Designing a nanobody against a phosphopantetheinyl transferase

The target is a phosphopantetheinyl transferase from Gemmatimonas aurantiaca, and the binder is a 119-residue nanobody. The structures and outcomes below all come from computational models, and none has been checked by experiment.

Target sequence: MHTLATLPRTLSPGHAHLYIVVIADWLPVALDVLQATISAEEQTRMRRFRQHADQERFLVAHGTLRLLLGRHLDREPVRLAFRTGARGKPWIATDTIGDAITEPPLHFNLAHAGGVVVIGIAERPLGVDVEMVPATTTAPDPGPAFDLTQQWVRHEALQKATGLGLGAEILEPQTLDATEASPPLRVVDISLASNLDPARPEQTYAASVAMDASLTTVCTFRLVALSHHP

Starting nanobody: QVQLVESGGGLVQAGGTLKLSCAASGSTSNIFLMAWYRQAPGKQRELVASIFSNGRINYADSVKGRFTISKDNAENTLYLRMNSLKPEDTAVYYCKAITQTGTIFRTYWGQGTQVTVSS

The predicted pose of the binder on its target:
Amino acid sequence: MHTLATLPRTLSPGHAHLYIVVIADWLPVALDVLQATISAEEQTRMRRFRQHADQERFLVAHGTLRLLLGRHLDREPVRLAFRTGARGKPWIATDTIGDAITEPPLHFNLAHAGGVVVIGIAERPLGVDVEMVPATTTAPDPGPAFDLTQQWVRHEALQKATGLGLGAEILEPQTLDATEASPPLRVVDISLASNLDPARPEQTYAASVAMDASLTTVCTFRLVALSHHP
Amino acid sequence: QVQLVESGGGLVQAGGTLKLSCAASGSTSNIFLMAWYRQAPGKQRELVASIFSNGRINYADSVKGRFTISKDNAENTLYLRMNSLKPEDTAVYYCKAITQTGTIFRTYWGQGTQVTVSS
Repeated sequence: MHTLATLPRTLSPGHAHLYIVVIADWLPVALDVLQATISAEEQTRMRRFRQHADQERFLVAHGTLRLLLGRHLDREPVRLAFRTGARGKPWIATDTIGDAITEPPLHFNLAHAGGVVVIGIAERPLGVDVEMVPATTTAPDPGPAFDLTQQWVRHEALQKATGLGLGAEILEPQTLDATEASPPLRVVDISLASNLDPARPEQTYAASVAMDASLTTVCTFRLVALSHHP
Repeated sequence: QVQLVESGGGLVQAGGTLKLSCAASGSTSNIFLMAWYRQAPGKQRELVASIFSNGRINYADSVKGRFTISKDNAENTLYLRMNSLKPEDTAVYYCKAITQTGTIFRTYWGQGTQVTVSS
């Protein structure tokens, strides 16, 4: 388990960092910090969710994302600006770091399932996905359901790693080469413990990261909140 | 490497049927997934149907019950049978293949075939 204070501040070359965030670890002790961390626009978006659980998941996911990105960029989390790509994948606007039109210094992606959030951060493009494995009537062996879910999760992570979807690839002249239409991606499956979320003590998860093939190493951290309470 | 060639597109009246084909050639023994996507003018390309190497099939909600994906493994040919076609199905349809070698995945696209559904 790691706190923000114990995390590496920099990414080693060729590394991607994955952060496992359990909502139940954060809400009891970090609500005020997370609310102060998200932007006014994000607070407005959060309040549009009709279900309180969806609001809480949004707050924890976006709040911890901003804390992590702010730490890596040495910037105030609330002041980070995001732009949205053609398929809705967000990325860091470079004008918050002093240059309005450059390649983003960091890439990120996030996914959630149940009370679990997965955040990937790297210097090259990546996508993450996590899904709850459905319970089956063939218990106690979840193997087939897990394998099918893992296969789907790999596909979703691959799609998210592109960021723009297939339309953007067709619109770019270099994507018309049928022999090597897209850069190769490395996919790494991520093992998640079934006891991660105390609200779902027997839930199994399938998770993967798909990333630029120049990234060779995935470092996984379970990120927990620390607060100083009397 | 994998090369994909689509065929079977054309003009059809609403309510009609078309069958698209995608012939895969080259290094096809390590296919992880094959899929059909479509792109209407001014829209993002979207998944229509996919089939994994183990036979699992997925459909977009907008085509469930009307479209059927299948694959002939001996001929490495992917099919899409489209029934009850609607004007909103008008798009360029693209074949996709994803191959897997170890941890490395590669994506290949065909050139697309036009489907036009007239009202």

The site on the target includes a helical stretch from Leu148 to Thr162, a loop running into a strand from Ala178 to Val187, and a patch around Arg87. Numbering is sequential along each chain, not by an antibody scheme. Each variant is made from, and compared with, the best design so far, called the incumbent.

The binder's Phe105, in CDR3, rests on the target's Leu158 and Val187 and shares a backbone hydrogen bond with Leu185. What is the predicted consequence of Phe105 to Trp?

Result: Greatly reduced binding. The model cannot place the nanobody with confidence. Tryptophan's double ring may be too bulky to fit while the backbone stays paired with the target's strand.

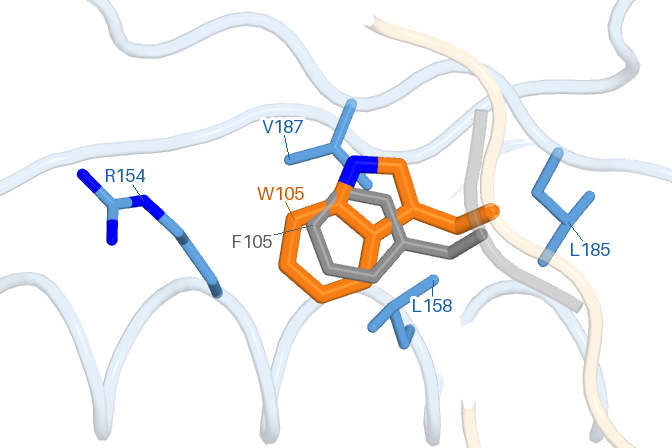
Binder Phe105 to Trp near target Arg154, Leu158, Leu185 and Val187, with the old side chain gray, the new one orange and target residues blue. In every panel, a dashed line is a polar contact in that particular model; the description keeps to bonds found in a majority of the models.

In CDR2, the binder's Phe52 lies against the target's Gln151, Trp152 and His155. How does Phe52 to Tyr look for binding?

Result: Poor; predicted binding deteriorates sharply. The tyrosine gains a hydrogen bond to His155 but leaves Trp152, which the binder's Arg56 now touches. The binder's Lys96 also loses its hydrogen bonds to His155 and Gln159. One added hydroxyl seems to cost more than it brings.

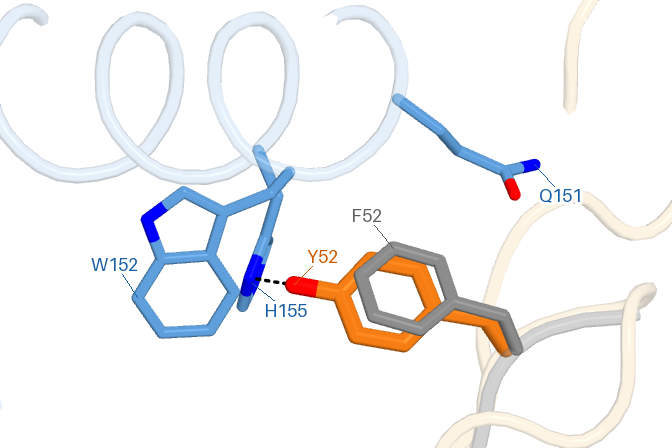
Binder Phe52 to Tyr beside target Gln151, Trp152 and His155.

The binder's Tyr108, in CDR3, has no consistent contact with the target. Is binding enhanced by Tyr108 to Phe?

Result: No, predicted binding is essentially unaltered, and the incumbent stays. The phenylalanine touches the target's Ala181, but so small a side chain probably offers little surface to bury.

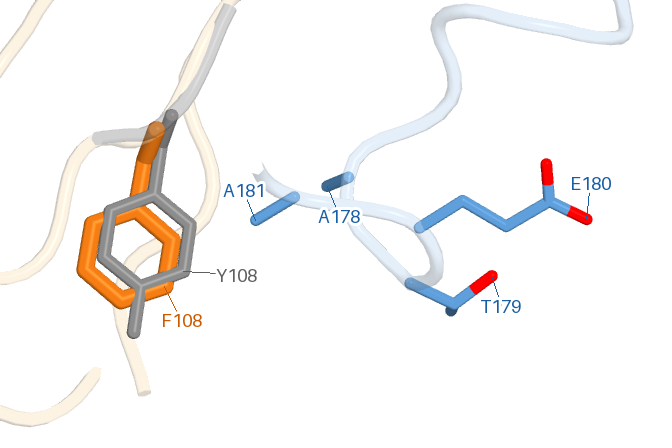
Binder Tyr108 to Phe near target Ala178, Thr179, Glu180 and Ala181.

Beside Phe52 and its three target partners, the binder's Arg56 leans on the target's Leu148 and hydrogen bonds to its backbone. Does Phe52 to Asn with Arg56 to Leu improve, impair or maintain binding?

Result: It likely impairs it severely, with no reliable complex predicted. The pair removes both an aromatic face and a hydrogen bond donor, and their effects cannot be separated.

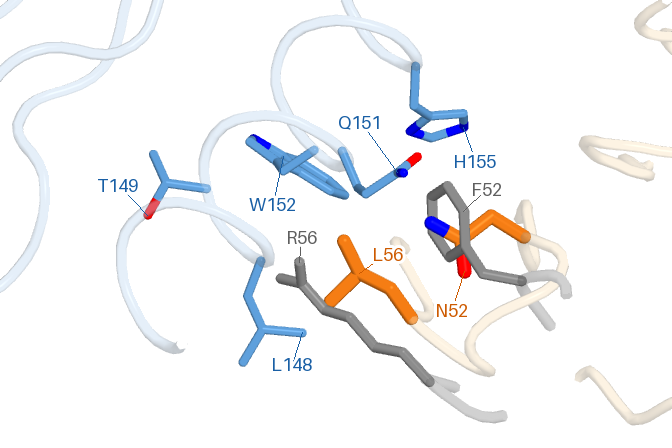
Binder Phe52 to Asn and Arg56 to Leu near target Leu148, Gln151, Trp152 and His155.

Back at the binder's Tyr108, which lacks a steady partner, what is the predicted consequence of Tyr108 to Lys?

Result: About the same binding, so the change is not kept. The lysine only grazes the target's Thr179. The binder's Gln111 picks up a contact with Thr179, while Lys96 loses its bond to His155. Accepting both a ring and a charge suggests that position 108 is peripheral.

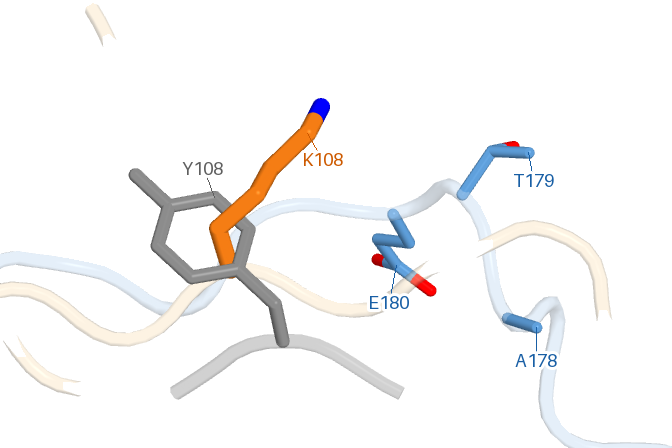
Binder Tyr108 to Lys near target Ala178, Thr179 and Glu180.

The binder's Phe32, in CDR1, sits against the target's Gln151. How does Phe32 to Leu look for binding?

Result: Poor; predicted binding falls steeply, and no dependable arrangement of the two proteins emerges. Leucine is also hydrophobic, so the size or flatness of the ring probably matters, either against the helix or in shaping CDR1.

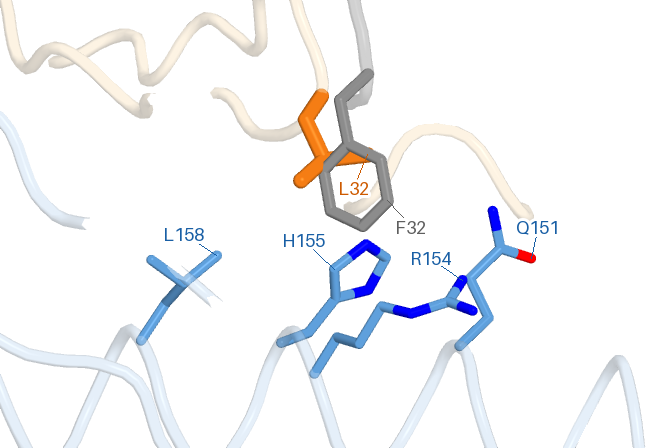
Binder Phe32 to Leu near target Gln151, Arg154, His155 and Leu158.

In CDR3, the binder's Thr103 hydrogen bonds to the target's Arg186 and pairs its backbone with Val187, while Thr107 just brushes Ala181 and Ser182. Is binding enhanced by Thr103 to Ile with Thr107 to Glu?

Result: No, predicted binding is much diminished, and the model settles on no clear complex. Isoleucine cannot offer Arg186 a side-chain hydrogen bond, and glutamate may bring a charge too near the target's Leu158. Either or both could be responsible.

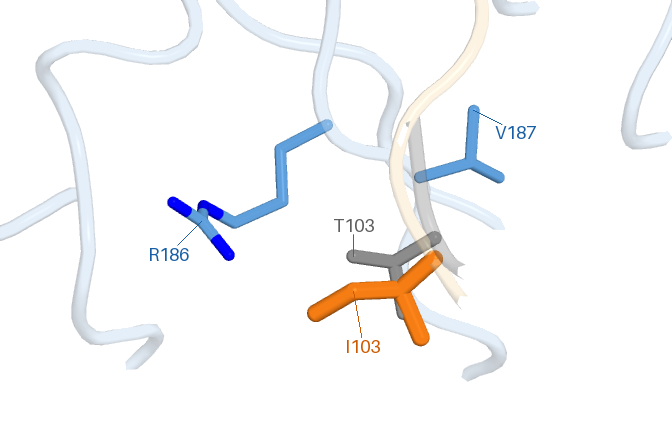
Binder Thr103 to Ile beside target Arg186 and Val187.

The binder's Phe52 spans Gln151, Trp152 and His155 on the target's helix. Does Phe52 to Ser improve, impair or maintain binding?

Result: It likely impairs it heavily, and the predicted placement becomes unreliable. Serine is presumably too small and polar to cover the surface that the ring did.

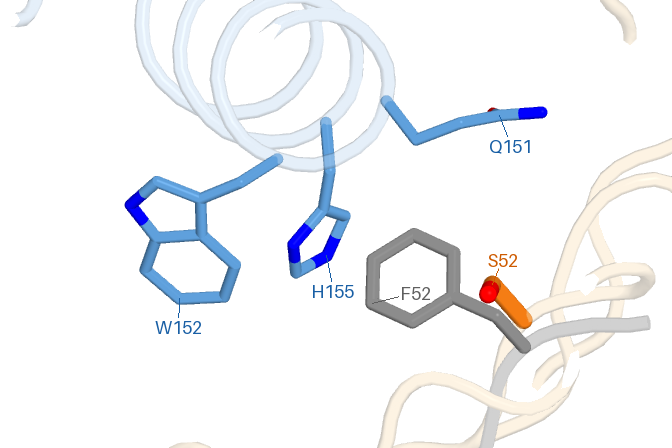
Binder Phe52 to Ser facing target Gln151, Trp152 and His155.

The binder's Leu33, in CDR1, touches the target's His155. What is the predicted consequence of Leu33 to Asn?

Result: Enhanced binding, and this variant becomes the incumbent. Asn33 keeps the His155 contact, and the neighbouring Phe32 now reaches His155 too. No new hydrogen bond appears, so the gain may come from a slightly smaller, polar side chain letting CDR1 settle around the histidine.

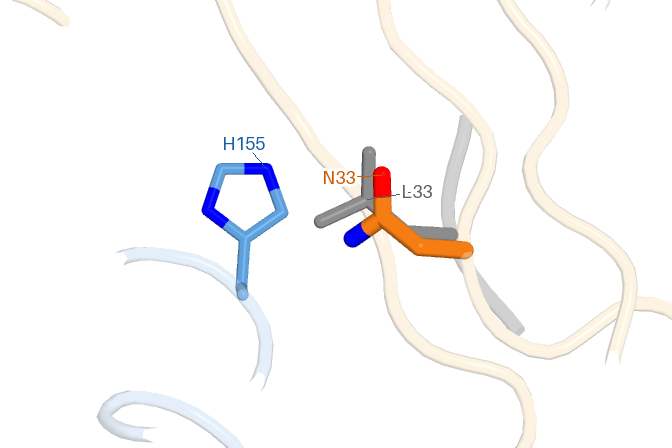
Binder Leu33 to Asn beside target His155.

The binder's Thr103 hydrogen bonds to the target's Arg186, Phe105 covers Leu158 and Val187, and both pair with the strand through their backbones. How does Thr103 to Asp with Phe105 to Tyr look for binding?

Result: Promising; predicted binding improves, and both changes join Asn33 in the incumbent. Asp103 lies against Arg186 and forms a salt bridge with it, Tyr105 keeps the phenylalanine's contacts, and both backbone bonds survive. Farther off, the binder's Gln44 gains contact with the target's Arg87. Pairing opposite charges is a plausible explanation, but neither change is tried alone.

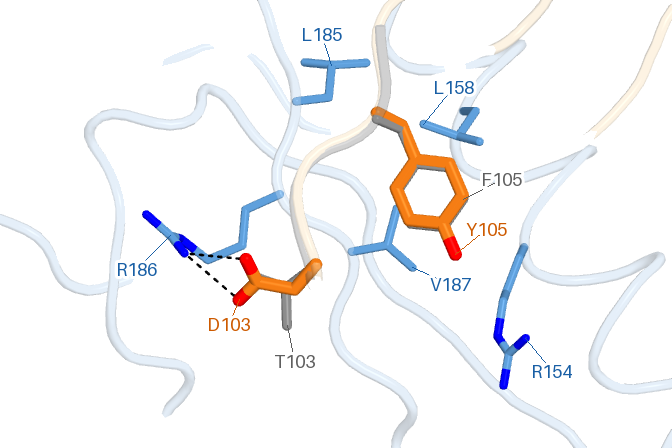
Binder Thr103 to Asp and Phe105 to Tyr near target Leu158, Leu185, Arg186 and Val187.

In this incumbent, the binder's Thr107 shares a backbone hydrogen bond with the target's Ser182. Is binding enhanced by Thr107 to Ile?

Result: Yes, predicted binding is enhanced, and the change is carried forward. Ile107 keeps that bond, adds another from its backbone to Ser182, and reaches the target's Leu158. Isoleucine branches like threonine but is longer and nonpolar, so it probably preserves the loop's shape while extending the hydrophobic cluster that binder Ile98 and Tyr105 form around Leu158.

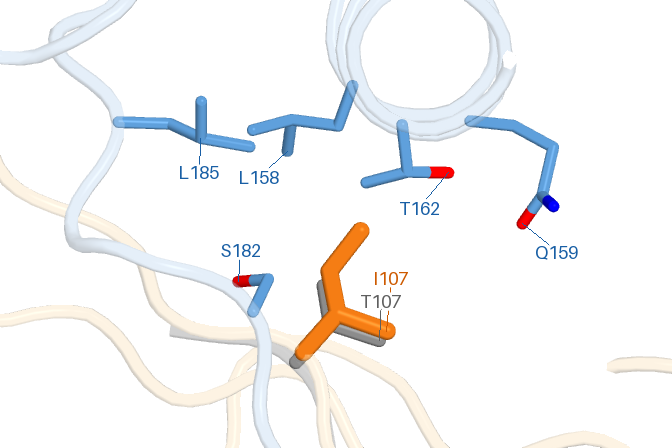
Binder Thr107 to Ile near target Leu158, Gln159, Thr162, Ser182 and Leu185.

The binder's Asn58, in CDR2, rests against the target's Trp152. Does Asn58 to Tyr improve, impair or maintain binding?

Result: It likely maintains it, so the incumbent stands. Tyr58 also rests on Trp152. The binder's Arg106 gains a hydrogen bond to the backbone of the target's Ser182, while Gln44 stops packing against Arg87. A larger ring here appears to bring no net benefit.

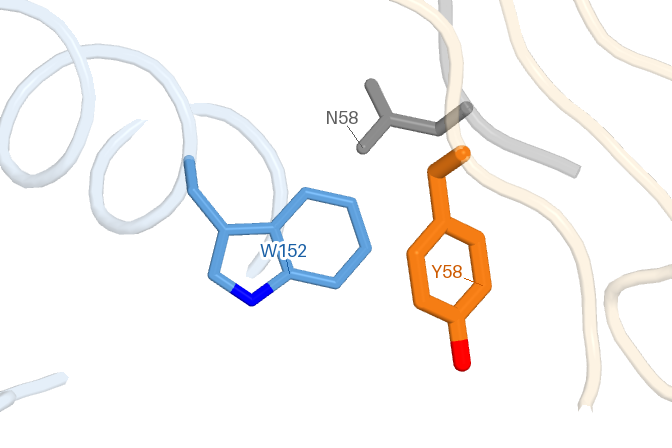
Binder Asn58 to Tyr beside target Trp152.

The binder's Asn33 touches the target's His155, and Asn54, in CDR2, hydrogen bonds to Gln151. What is the predicted consequence of Asn33 to Tyr with Asn54 to Asp?

Result: Greatly reduced binding. Tyr33 hydrogen bonds to His155, but Asp54 scarcely reaches Gln151, which bonds to the binder's Arg56 instead. Phe32 loses both Gln151 and His155, and Gln44 no longer packs against Arg87. The large tyrosine may displace Phe32, though aspartate's charge could equally be at fault.

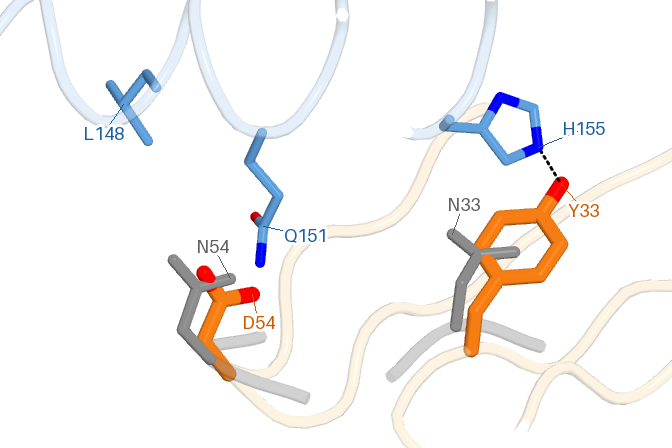
Binder Asn33 to Tyr and Asn54 to Asp near target Leu148, Gln151 and His155.

The binder's Phe52 covers the target's Gln151, Trp152 and His155, while Asp103 holds the Arg186 salt bridge and the Val187 backbone bond. How does Phe52 to His with Asp103 to Trp look for binding?

Result: Poor; predicted binding deteriorates badly, leaving no trustworthy model of the complex. Histidine is smaller and more polar than phenylalanine, and tryptophan cannot form a salt bridge, so both parts of the interface may suffer.

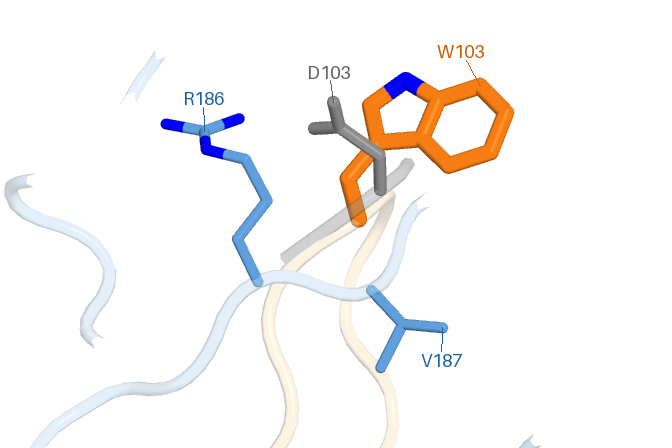
Binder Asp103 to Trp beside target Arg186 and Val187.

With Phe52 still on the same three residues of the target's helix, is binding enhanced by Phe52 to Trp?

Result: No, predicted binding is strongly diminished. Trp52 touches the target's Gln151 and His155 but not Trp152. The binder's Phe32 loses Gln151 and His155, and Asn33 loses His155, suggesting that the larger ring pushes CDR1 off the helix.

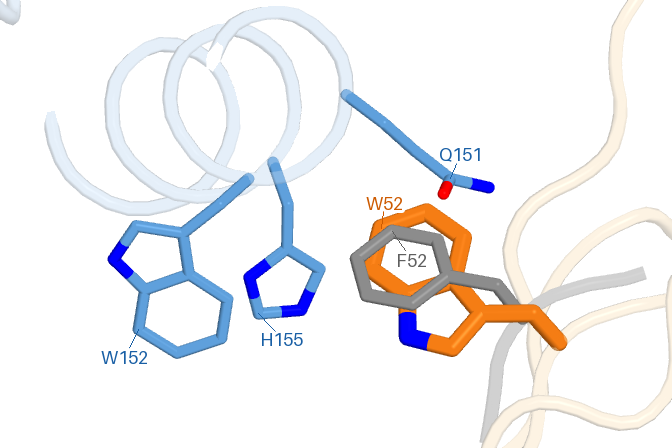
Binder Phe52 to Trp facing target Gln151, Trp152 and His155.

The binder's Phe52 and Asn58 both touch the target's Trp152, and Phe52 also meets Gln151 and His155. Does Phe52 to Leu with Asn58 to His improve, impair or maintain binding?

Result: It likely impairs it by a wide margin. His58 stays on Trp152, but Leu52 retains only Gln151. The lost contacts make position 52 the natural suspect, although this pair cannot prove it.

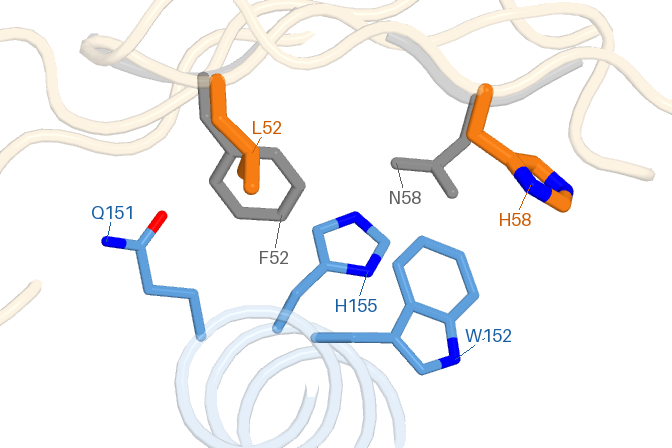
Binder Phe52 to Leu and Asn58 to His near target Gln151, Trp152 and His155.

The best design overall carries Leu33 to Asn, Thr103 to Asp, Phe105 to Tyr and Thr107 to Ile. It is predicted to bind far better than the starting nanobody, and its interface is modelled with confidence.

Final nanobody: QVQLVESGGGLVQAGGTLKLSCAASGSTSNIFNMAWYRQAPGKQRELVASIFSNGRINYADSVKGRFTISKDNAENTLYLRMNSLKPEDTAVYYCKAITQTGDIYRIYWGQGTQVTVSS

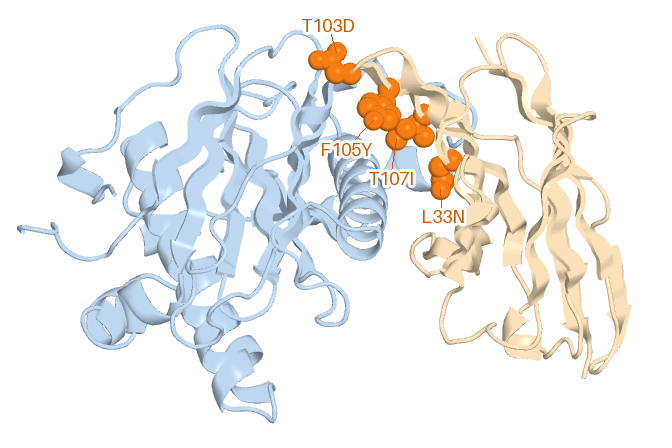
The whole final complex, with the target pale blue, the binder pale orange and side chains that differ from the start as orange spheres.

So what does this target want? Against its helix, the predictions favor phenylalanine at binder positions 32 and 52, with a compact, polar asparagine at 33. Position 52 looks especially exacting: every variant that replaces it fares far worse, and those with a defined complex all lose its contact with the target's Trp152. The binder's Tyr37, Asn54, Arg56 and Lys96 supply hydrogen bonds to this helix, though none is varied alone.

Along the target's loop and strand, the predictions favor keeping the backbone pairing of binder residues 103, 105 and 107. They favor aspartate at 103, opposite the target's Arg186, together with a single aromatic ring at 105, and a branched hydrophobic side chain at 107 to meet Leu158. Binder positions 58 and 108 look more forgiving. The models argue against tryptophan at 52 or 105, against trading away the ring at 32 or 52, and against accepting a new hydrogen bond at the price of established packing.